User: An aspartate sits mid-helix, with arginines nearby, on this target, a NADAR family protein from Rhodobacterales. How does the starting nanobody engage it?

Target: MSTFKVWGKRFECAEQAMMYGKAHLFGDGKIAGEILKTDDPGRQKALGRKVRGFDEETWSAERVRIVAEVSLAKYEQNRGLRRKLLQTGERPLAEASPIDFIWGIGLDATNASQTPTDQWPGANLLGRVLMGVRDVMRDAHTNEIPAVEPTGIMKEGSS

Nanobody: QVQLVESGGGLVQAGDSLRLSCAASGRTSGIRTAGWFRQALGKEREFVAVILLSVDLEYYTDSVKGRFTISRDNAKNTVYLQMNSLKPEDTAVYYCARRERPRDGTNGYGGQKTYWGQGTQVTVSS

Folding the sequences together gives this model.
Amino acid sequence: MSTFKVWGKRFECAEQAMMYGKAHLFGDGKIAGEILKTDDPGRQKALGRKVRGFDEETWSAERVRIVAEVSLAKYEQNRGLRRKLLQTGERPLAEASPIDFIWGIGLDATNASQTPTDQWPGANLLGRVLMGVRDVMRDAHTNEIPAVEPTGIMKEGSS
Amino acid sequence: QVQLVESGGGLVQAGDSLRLSCAASGRTSGIRTAGWFRQALGKEREFVAVILLSVDLEYYTDSVKGRFTISRDNAKNTVYLQMNSLKPEDTAVYYCARRERPRDGTNGYGGQKTYWGQGTQVTVSS
Repeated sequence: MSTFKVWGKRFECAEQAMMYGKAHLFGDGKIAGEILKTDDPGRQKALGRKVRGFDEETWSAERVRIVAEVSLAKYEQNRGLRRKLLQTGERPLAEASPIDFIWGIGLDATNASQTPTDQWPGANLLGRVLMGVRDVMRDAHTNEIPAVEPTGIMKEGSS
Repeated sequence: QVQLVESGGGLVQAGDSLRLSCAASGRTSGIRTAGWFRQALGKEREFVAVILLSVDLEYYTDSVKGRFTISRDNAKNTVYLQMNSLKPEDTAVYYCARRERPRDGTNGYGGQKTYWGQGTQVTVSS
């Protein structure tokens, strides 16, 4: 759980903010309001699938910016999460999901660790956003640069 | 292999505006962020502003919010810092910086290069 504010509203987790951003993009104030009324990520995701007026081309054009704004707010406002993000140093970040080829890499964590990053079949849009957010946080918080963790690929949002 | 050149600094009075430019030459593919830092005499270099180029997401240190604007012109490989309502406290050498994303796709663990300009002096008199 990670509370933060973005777009003048408070969110309990990134999923809530992302789904609110999706509903707002398509002008679905009813679904946007329902998303704000629940703190259950599963319900928030289900509501996101019900957004009226959805257009794939519009969503594809705007989704990365929406996720970047949410992620920036989340890590800017949560020092513990920011520290963990900065602890990854310069390592590639990936969403390890064998079924998500857009936000994730299209591989589970075991196969991801054994596969060069240029051979990952998914676009890893979430990982790419997080690496950019990491750069921004490093620049803005130079006094918080921690010792780099010895572990491998960071799995933001997996599980 | 990327060279960054700042320009646009100078001596101005409080309340004035300046626009700094940071032109890049050399190989510029794969740049993830571009930003501005400053260093006043006797102080550590501090963050001013950054833009995440893939989505044009801007981020500013608190002391410049509402007065400074970072922007870019991709065709000219140039990033700008528009500085309005300048204060004596803004006096510093201003440096631009750019961060490449790693290009190595094998294990993905290559050092990300940060390129720095030589700096341009901004002096704001009261």

Advisor: Every structure and binding outcome here is predicted rather than measured. With each chain numbered sequentially, the aspartate is target Asp135, and it forms a salt bridge with binder Arg32 in CDR1. Binder Arg99 in CDR3 pairs with target Asp139, while CDR2 lies against target Val64, Ala68, Leu72 and Val136.

User: Is binding predicted to be tighter or looser after Gly108Met and Tyr109Ile?

Advisor: Looser. Both CDR3 positions start out grazing target Pro92. Met108 packs against it, but binder Arg32 leaves target Met131 and Gly132, which may outweigh the gain.

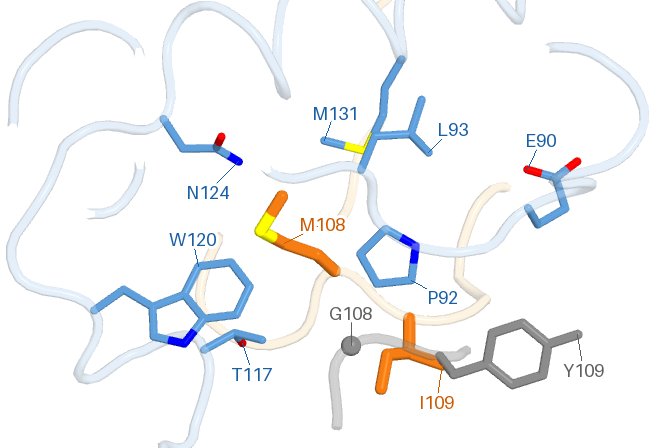
Gly108Met and Tyr109Ile near target Glu90 and Pro92, with old side chains gray, new ones orange and target residues blue. In every panel, a dashed line is a polar contact in that particular model; only those that persist from model to model count as bonds in the text.

User: Is the interaction likely to be reinforced by Leu57Val and Tyr109Met?

Advisor: No, likely undermined. Binder Leu57 in CDR2 spans target Ala68, Glu69 and Leu72, whereas the shorter valine reaches only Glu69. Met109 finds no lasting partner.

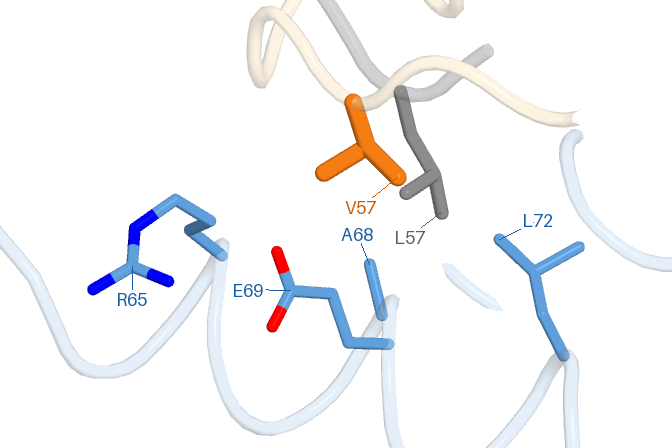
Leu57Val beside target Ala68, Glu69 and Leu72.

User: What are Val55Ile and Tyr109Arg likely to do to binding?

Advisor: Likely nothing, so the incumbent stays. The binder shifts: Ile55 keeps target Val64 but loses Arg65, and Arg109 holds nothing steadily. Binder Arg32 trades its packing for a salt bridge to target Glu90, so gains and losses may cancel.

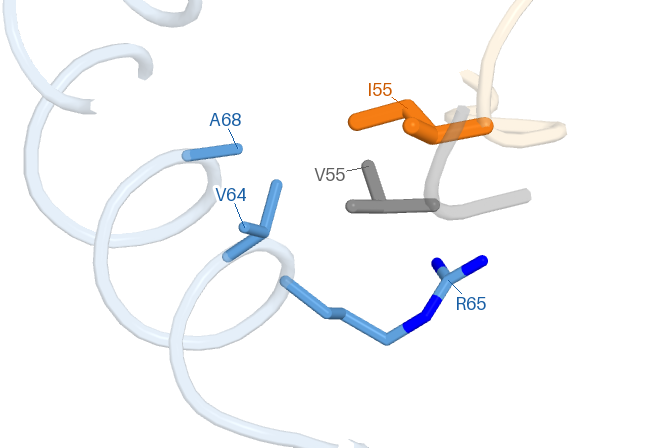
Val55Ile beside target Val64, Arg65 and Ala68.

User: Should Leu57Met, Gly108Lys and Gln112His be considered a predicted downgrade from the incumbent?

Advisor: Yes, a downgrade. Met57 adds target Arg65 to leucine's contacts, but Lys108 has no stable partner. In CDR3, His112 still rests on target Glu90 yet lacks glutamine's hydrogen bond to Asp135, a plausible cost.

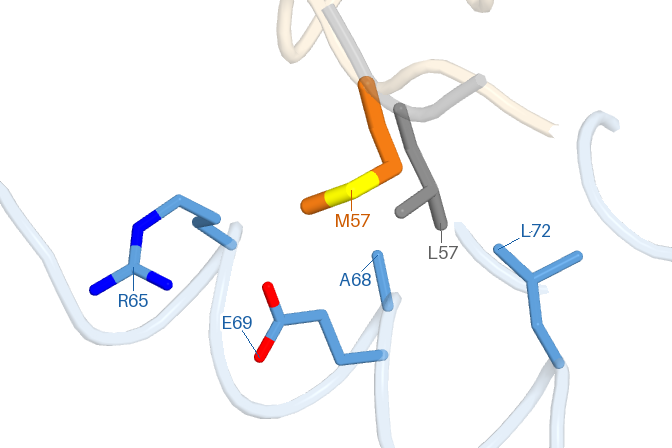
Leu57Met beside target Arg65, Ala68, Glu69 and Leu72.

User: Could Val55Ile, Leu57Val and Gly105Ser boost predicted affinity?

Advisor: No, they likely reduce it. In a shifted pose, Ile55 reaches target Arg128 and Val129, while Val57 abandons Ala68, Glu69 and Leu72 for Val64 and Arg65. Ser105 loses glycine's faint contacts, and binder Arg32 slips off target Met131 and Gly132.

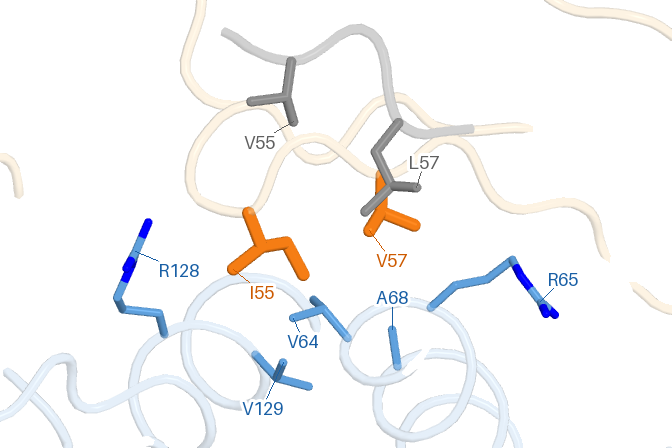
Val55Ile and Leu57Val near target Val64, Arg65, Arg128 and Val129, with the old binder overlaid on the new pose.

User: Is it true that Asp56Gly, Gly105Ala and Gly108Leu would leave predicted binding unaffected?

Advisor: No, it would drop. Gly56 preserves the backbone hydrogen bond to target Arg65, and positions 105 and 108 lose only glancing contacts. That explains little, though CDR3 may need its glycines' flexibility.

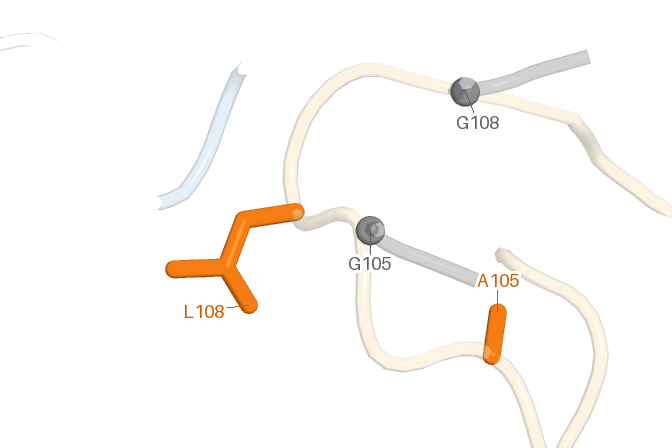
Gly105Ala and Gly108Leu, with the old binder overlaid on the new pose and no target residue close enough to draw.

User: Tighter or looser in the predictions after Leu57Thr and Arg99Leu?

Advisor: Far looser, with no reliable pose. Leucine cannot make binder Arg99's salt bridge to target Asp139, and threonine offers Ala68 and Leu72 less hydrophobic surface. Either change could be responsible.

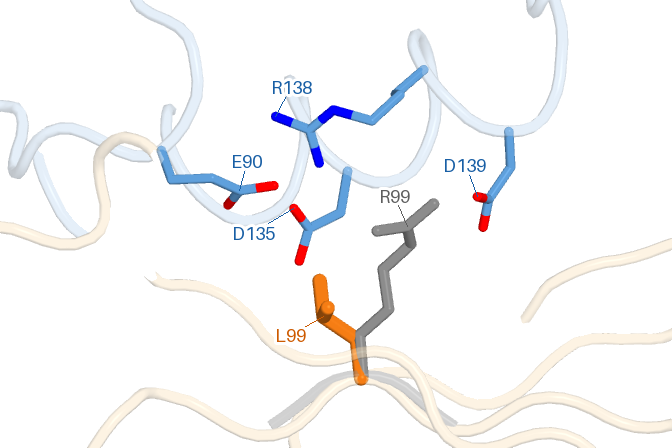
Arg99Leu near target Asp135, Arg138 and Asp139, with the variant overlaid on the earlier pose.

User: Are Arg32Lys and Val55Ile likely to reinforce the interaction?

Advisor: Yes, likely reinforced, and this becomes the incumbent. The pose shifts, and Lys32 bridges both target Glu90 and Asp135, where arginine paired only with Asp135. Binder Thr33 gains a hydrogen bond to target Asp139, while Ile55 merely brushes Val64 and Ala68. The double salt bridge may help, but neither mutation is tested alone.

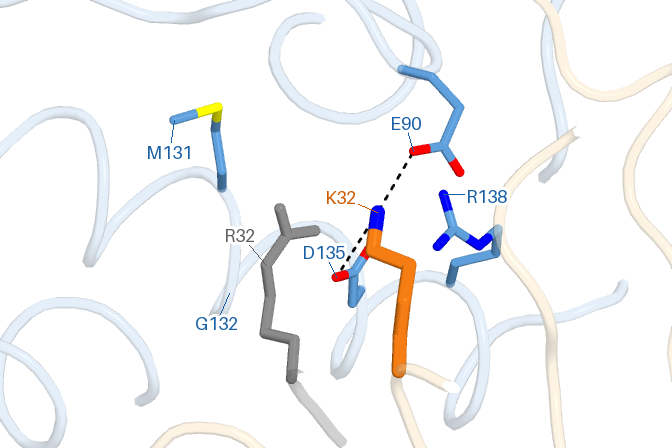
Arg32Lys among target Glu90, Asp135 and Arg138.

User: What's the likely effect of adding Ser54Asp, Leu57Val and Gly111Arg?

Advisor: Likely diminished binding. The nanobody docks differently, with Val57 exchanging target Leu72 for Arg65. Asp54, like serine, has no steady partner, and Arg111 only skims target Glu90, so the new charges seem to earn little.

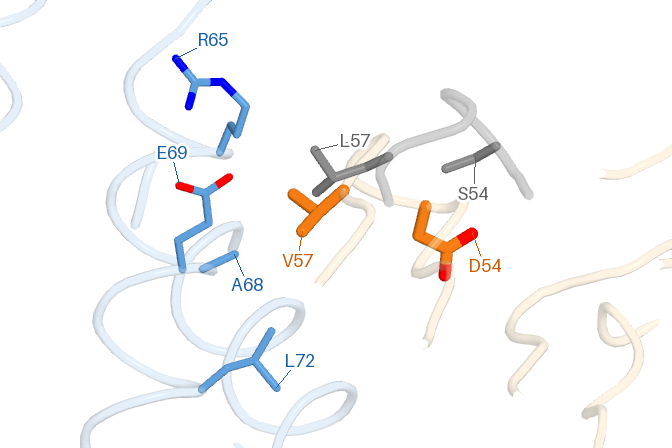
Leu57Val and Ser54Asp, with target Arg65, Ala68, Glu69 and Leu72 and the old binder overlaid on the new pose.

User: Would Ser54Asp with Thr106Asn count as a predicted downgrade?

Advisor: Yes, a downgrade. Asp54 remains unpaired, and Asn106 loses threonine's light touch on target Glu90. The binder shifts, breaking its Lys32 bridge to Glu90 and Thr33 bond to Asp139, which probably matters more.

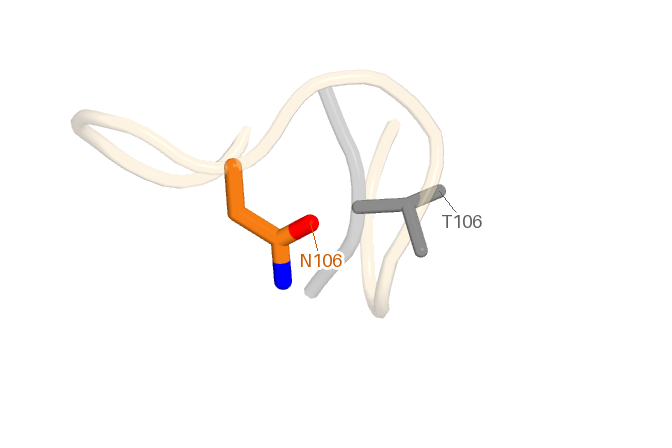
Thr106Asn, with no target residue close enough to draw.

User: Could Leu52Ile and Gly108Asp boost the modelled binding?

Advisor: No, they likely reduce it. Ile52 in CDR2 extends from target Gly132 to Asp135 and Val136, and Asp108 moves from Glu90 to Val148. However, the shifted binder's Thr33 and Val50 lose target Asp139, perhaps offsetting the added packing.

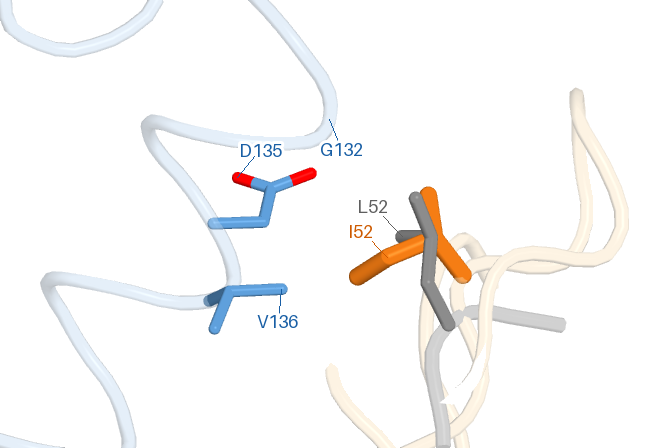
Leu52Ile beside target Gly132, Asp135 and Val136.

User: Would Ser54Asp and Tyr109Thr leave predicted binding unaffected?

Advisor: No, it would drop. In the incumbent's pose, binder Tyr109 hydrogen-bonds to the backbone of target Leu86 and lies against Gly89, Arg138 and Ile145. Threonine, probably too short for that role, meets only Pro92. Asp54 is still unpaired, and binder Lys32 loses target Glu90.

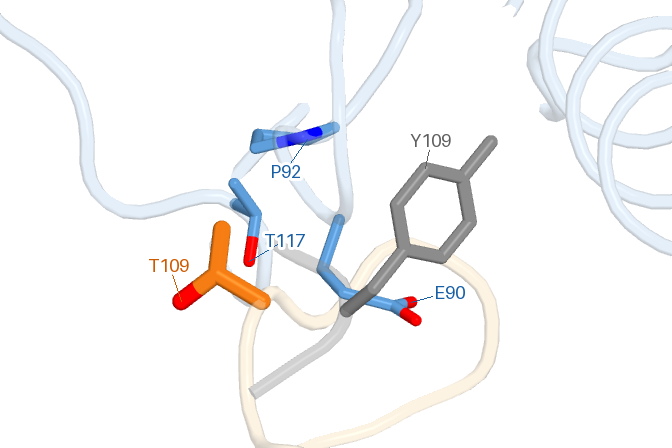
Tyr109Thr near target Glu90, Pro92 and Thr117, with the old binder overlaid on the new pose.

User: Is tighter or looser binding expected after Lys32Arg and Tyr109Pro?

Advisor: Looser. Arg32 keeps both salt bridges, though it no longer packs against target Asp135. Pro109 gives up all of tyrosine's contacts and just grazes target Pro146, making the lost aromatic side chain the likelier cause.

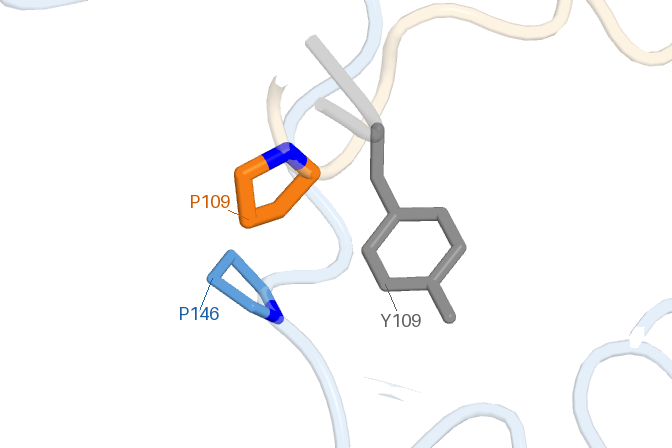
Tyr109Pro near target Pro146, with the old binder overlaid on the new pose.

User: Is the interaction likely to be reinforced by Leu52Ile and Thr106Leu?

Advisor: No, likely undermined. Ile52 loses target Gly132, and Leu106 loses Glu90. As the pose shifts, CDR2 regains backbone hydrogen bonds to target Arg65, but binder Lys32 loses both salt bridges, apparently a poor exchange.

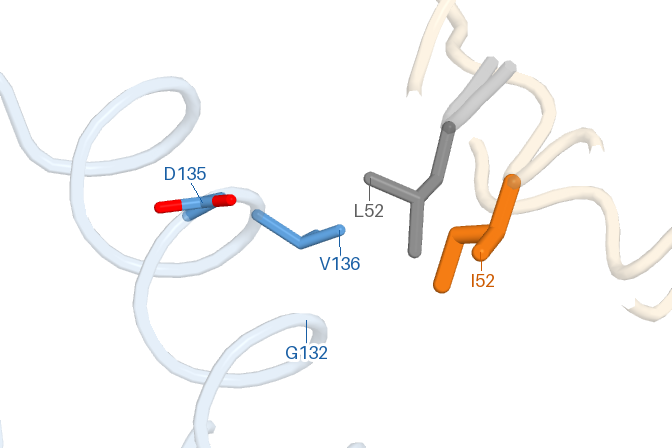
Leu52Ile near target Gly132, Asp135 and Val136.

User: What are Leu52Val and Asn107Asp likely to do to binding?

Advisor: Likely enhance it, giving a new incumbent. Val52 still sits on target Gly132. Asp107 keeps asparagine's backbone hydrogen bond with target Glu90 and its packing against Arg91, whose positive charge may suit an acid. Binder Thr33 moves from target Asp139 to Asp135. The contacts don't clearly explain the gain.

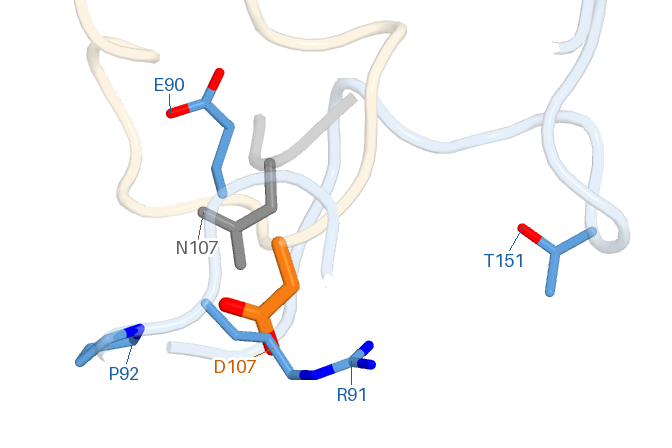
Asn107Asp near target Glu90, Arg91 and Pro92.

User: Should Ser54Asp, Leu57Val and Gln112Ser be considered a predicted downgrade from that incumbent?

Advisor: No, an upgrade, and all three are kept. Asp54 now forms a salt bridge with target Arg128, and binder Ile55 settles against Arg128 and Val129. Val57 retains Ala68 but gives up Leu72 and Val136, while Ser112 preserves glutamine's hydrogen bonds to Glu90 and Arg138. Asp54 and Val57 each appear in earlier losing variants, so their value seems to depend on the surrounding residues and pose.

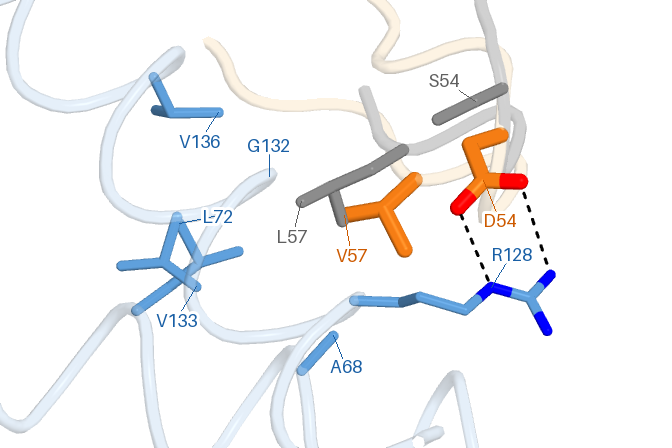
Leu57Val and Ser54Asp near target Ala68, Leu72 and Arg128.

User: Which design is best overall, and what does this target want?

Advisor: That last variant is predicted to bind far better than the start, with a confidently modelled interface. It carries Arg32Lys, Leu52Val, Ser54Asp, Val55Ile, Leu57Val, Asn107Asp and Gln112Ser.

Final nanobody: QVQLVESGGGLVQAGDSLRLSCAASGRTSGIKTAGWFRQALGKEREFVAVIVLDIDVEYYTDSVKGRFTISRDNAKNTVYLQMNSLKPEDTAVYYCARRERPRDGTDGYGGSKTYWGQGTQVTVSS

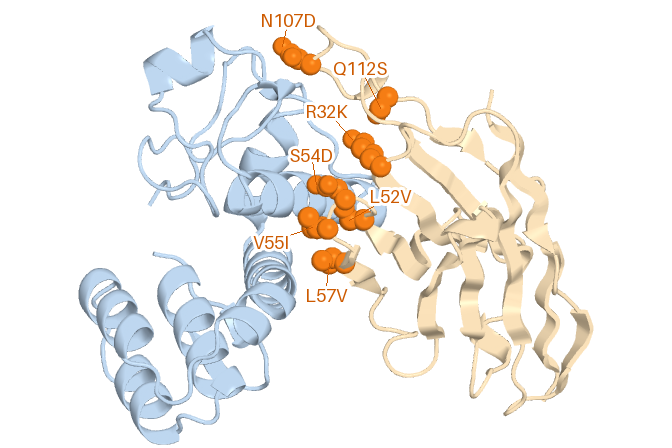
The final complex, with the target pale blue, the binder pale orange and mutated side chains as orange spheres.

The predictions favor matched charges: binder Lys32 between target Glu90 and Asp135, Arg99 facing Asp139, and Asp54 where it can reach Arg128. They favor aliphatic side chains at binder positions 50, 52, 55 and 57 along the target's helices, with framework Phe37 and Phe47 against target Asp139.

Binder Tyr59 covers target Leu72 and Val136 and hydrogen-bonds to Glu76. In CDR3, the models favor tyrosine at 109 reaching target Leu86 and Ile145, a backbone hydrogen bond from 107 to Glu90, and a polar residue at 112 linking Glu90 and Arg138.

Because the mutations come in groups, the cautions are inferences. The predictions disfavor shrinking binder Tyr109, removing Arg99's charge, replacing Gly105 or Gly108, and any shift that pulls Lys32 from its acidic partners.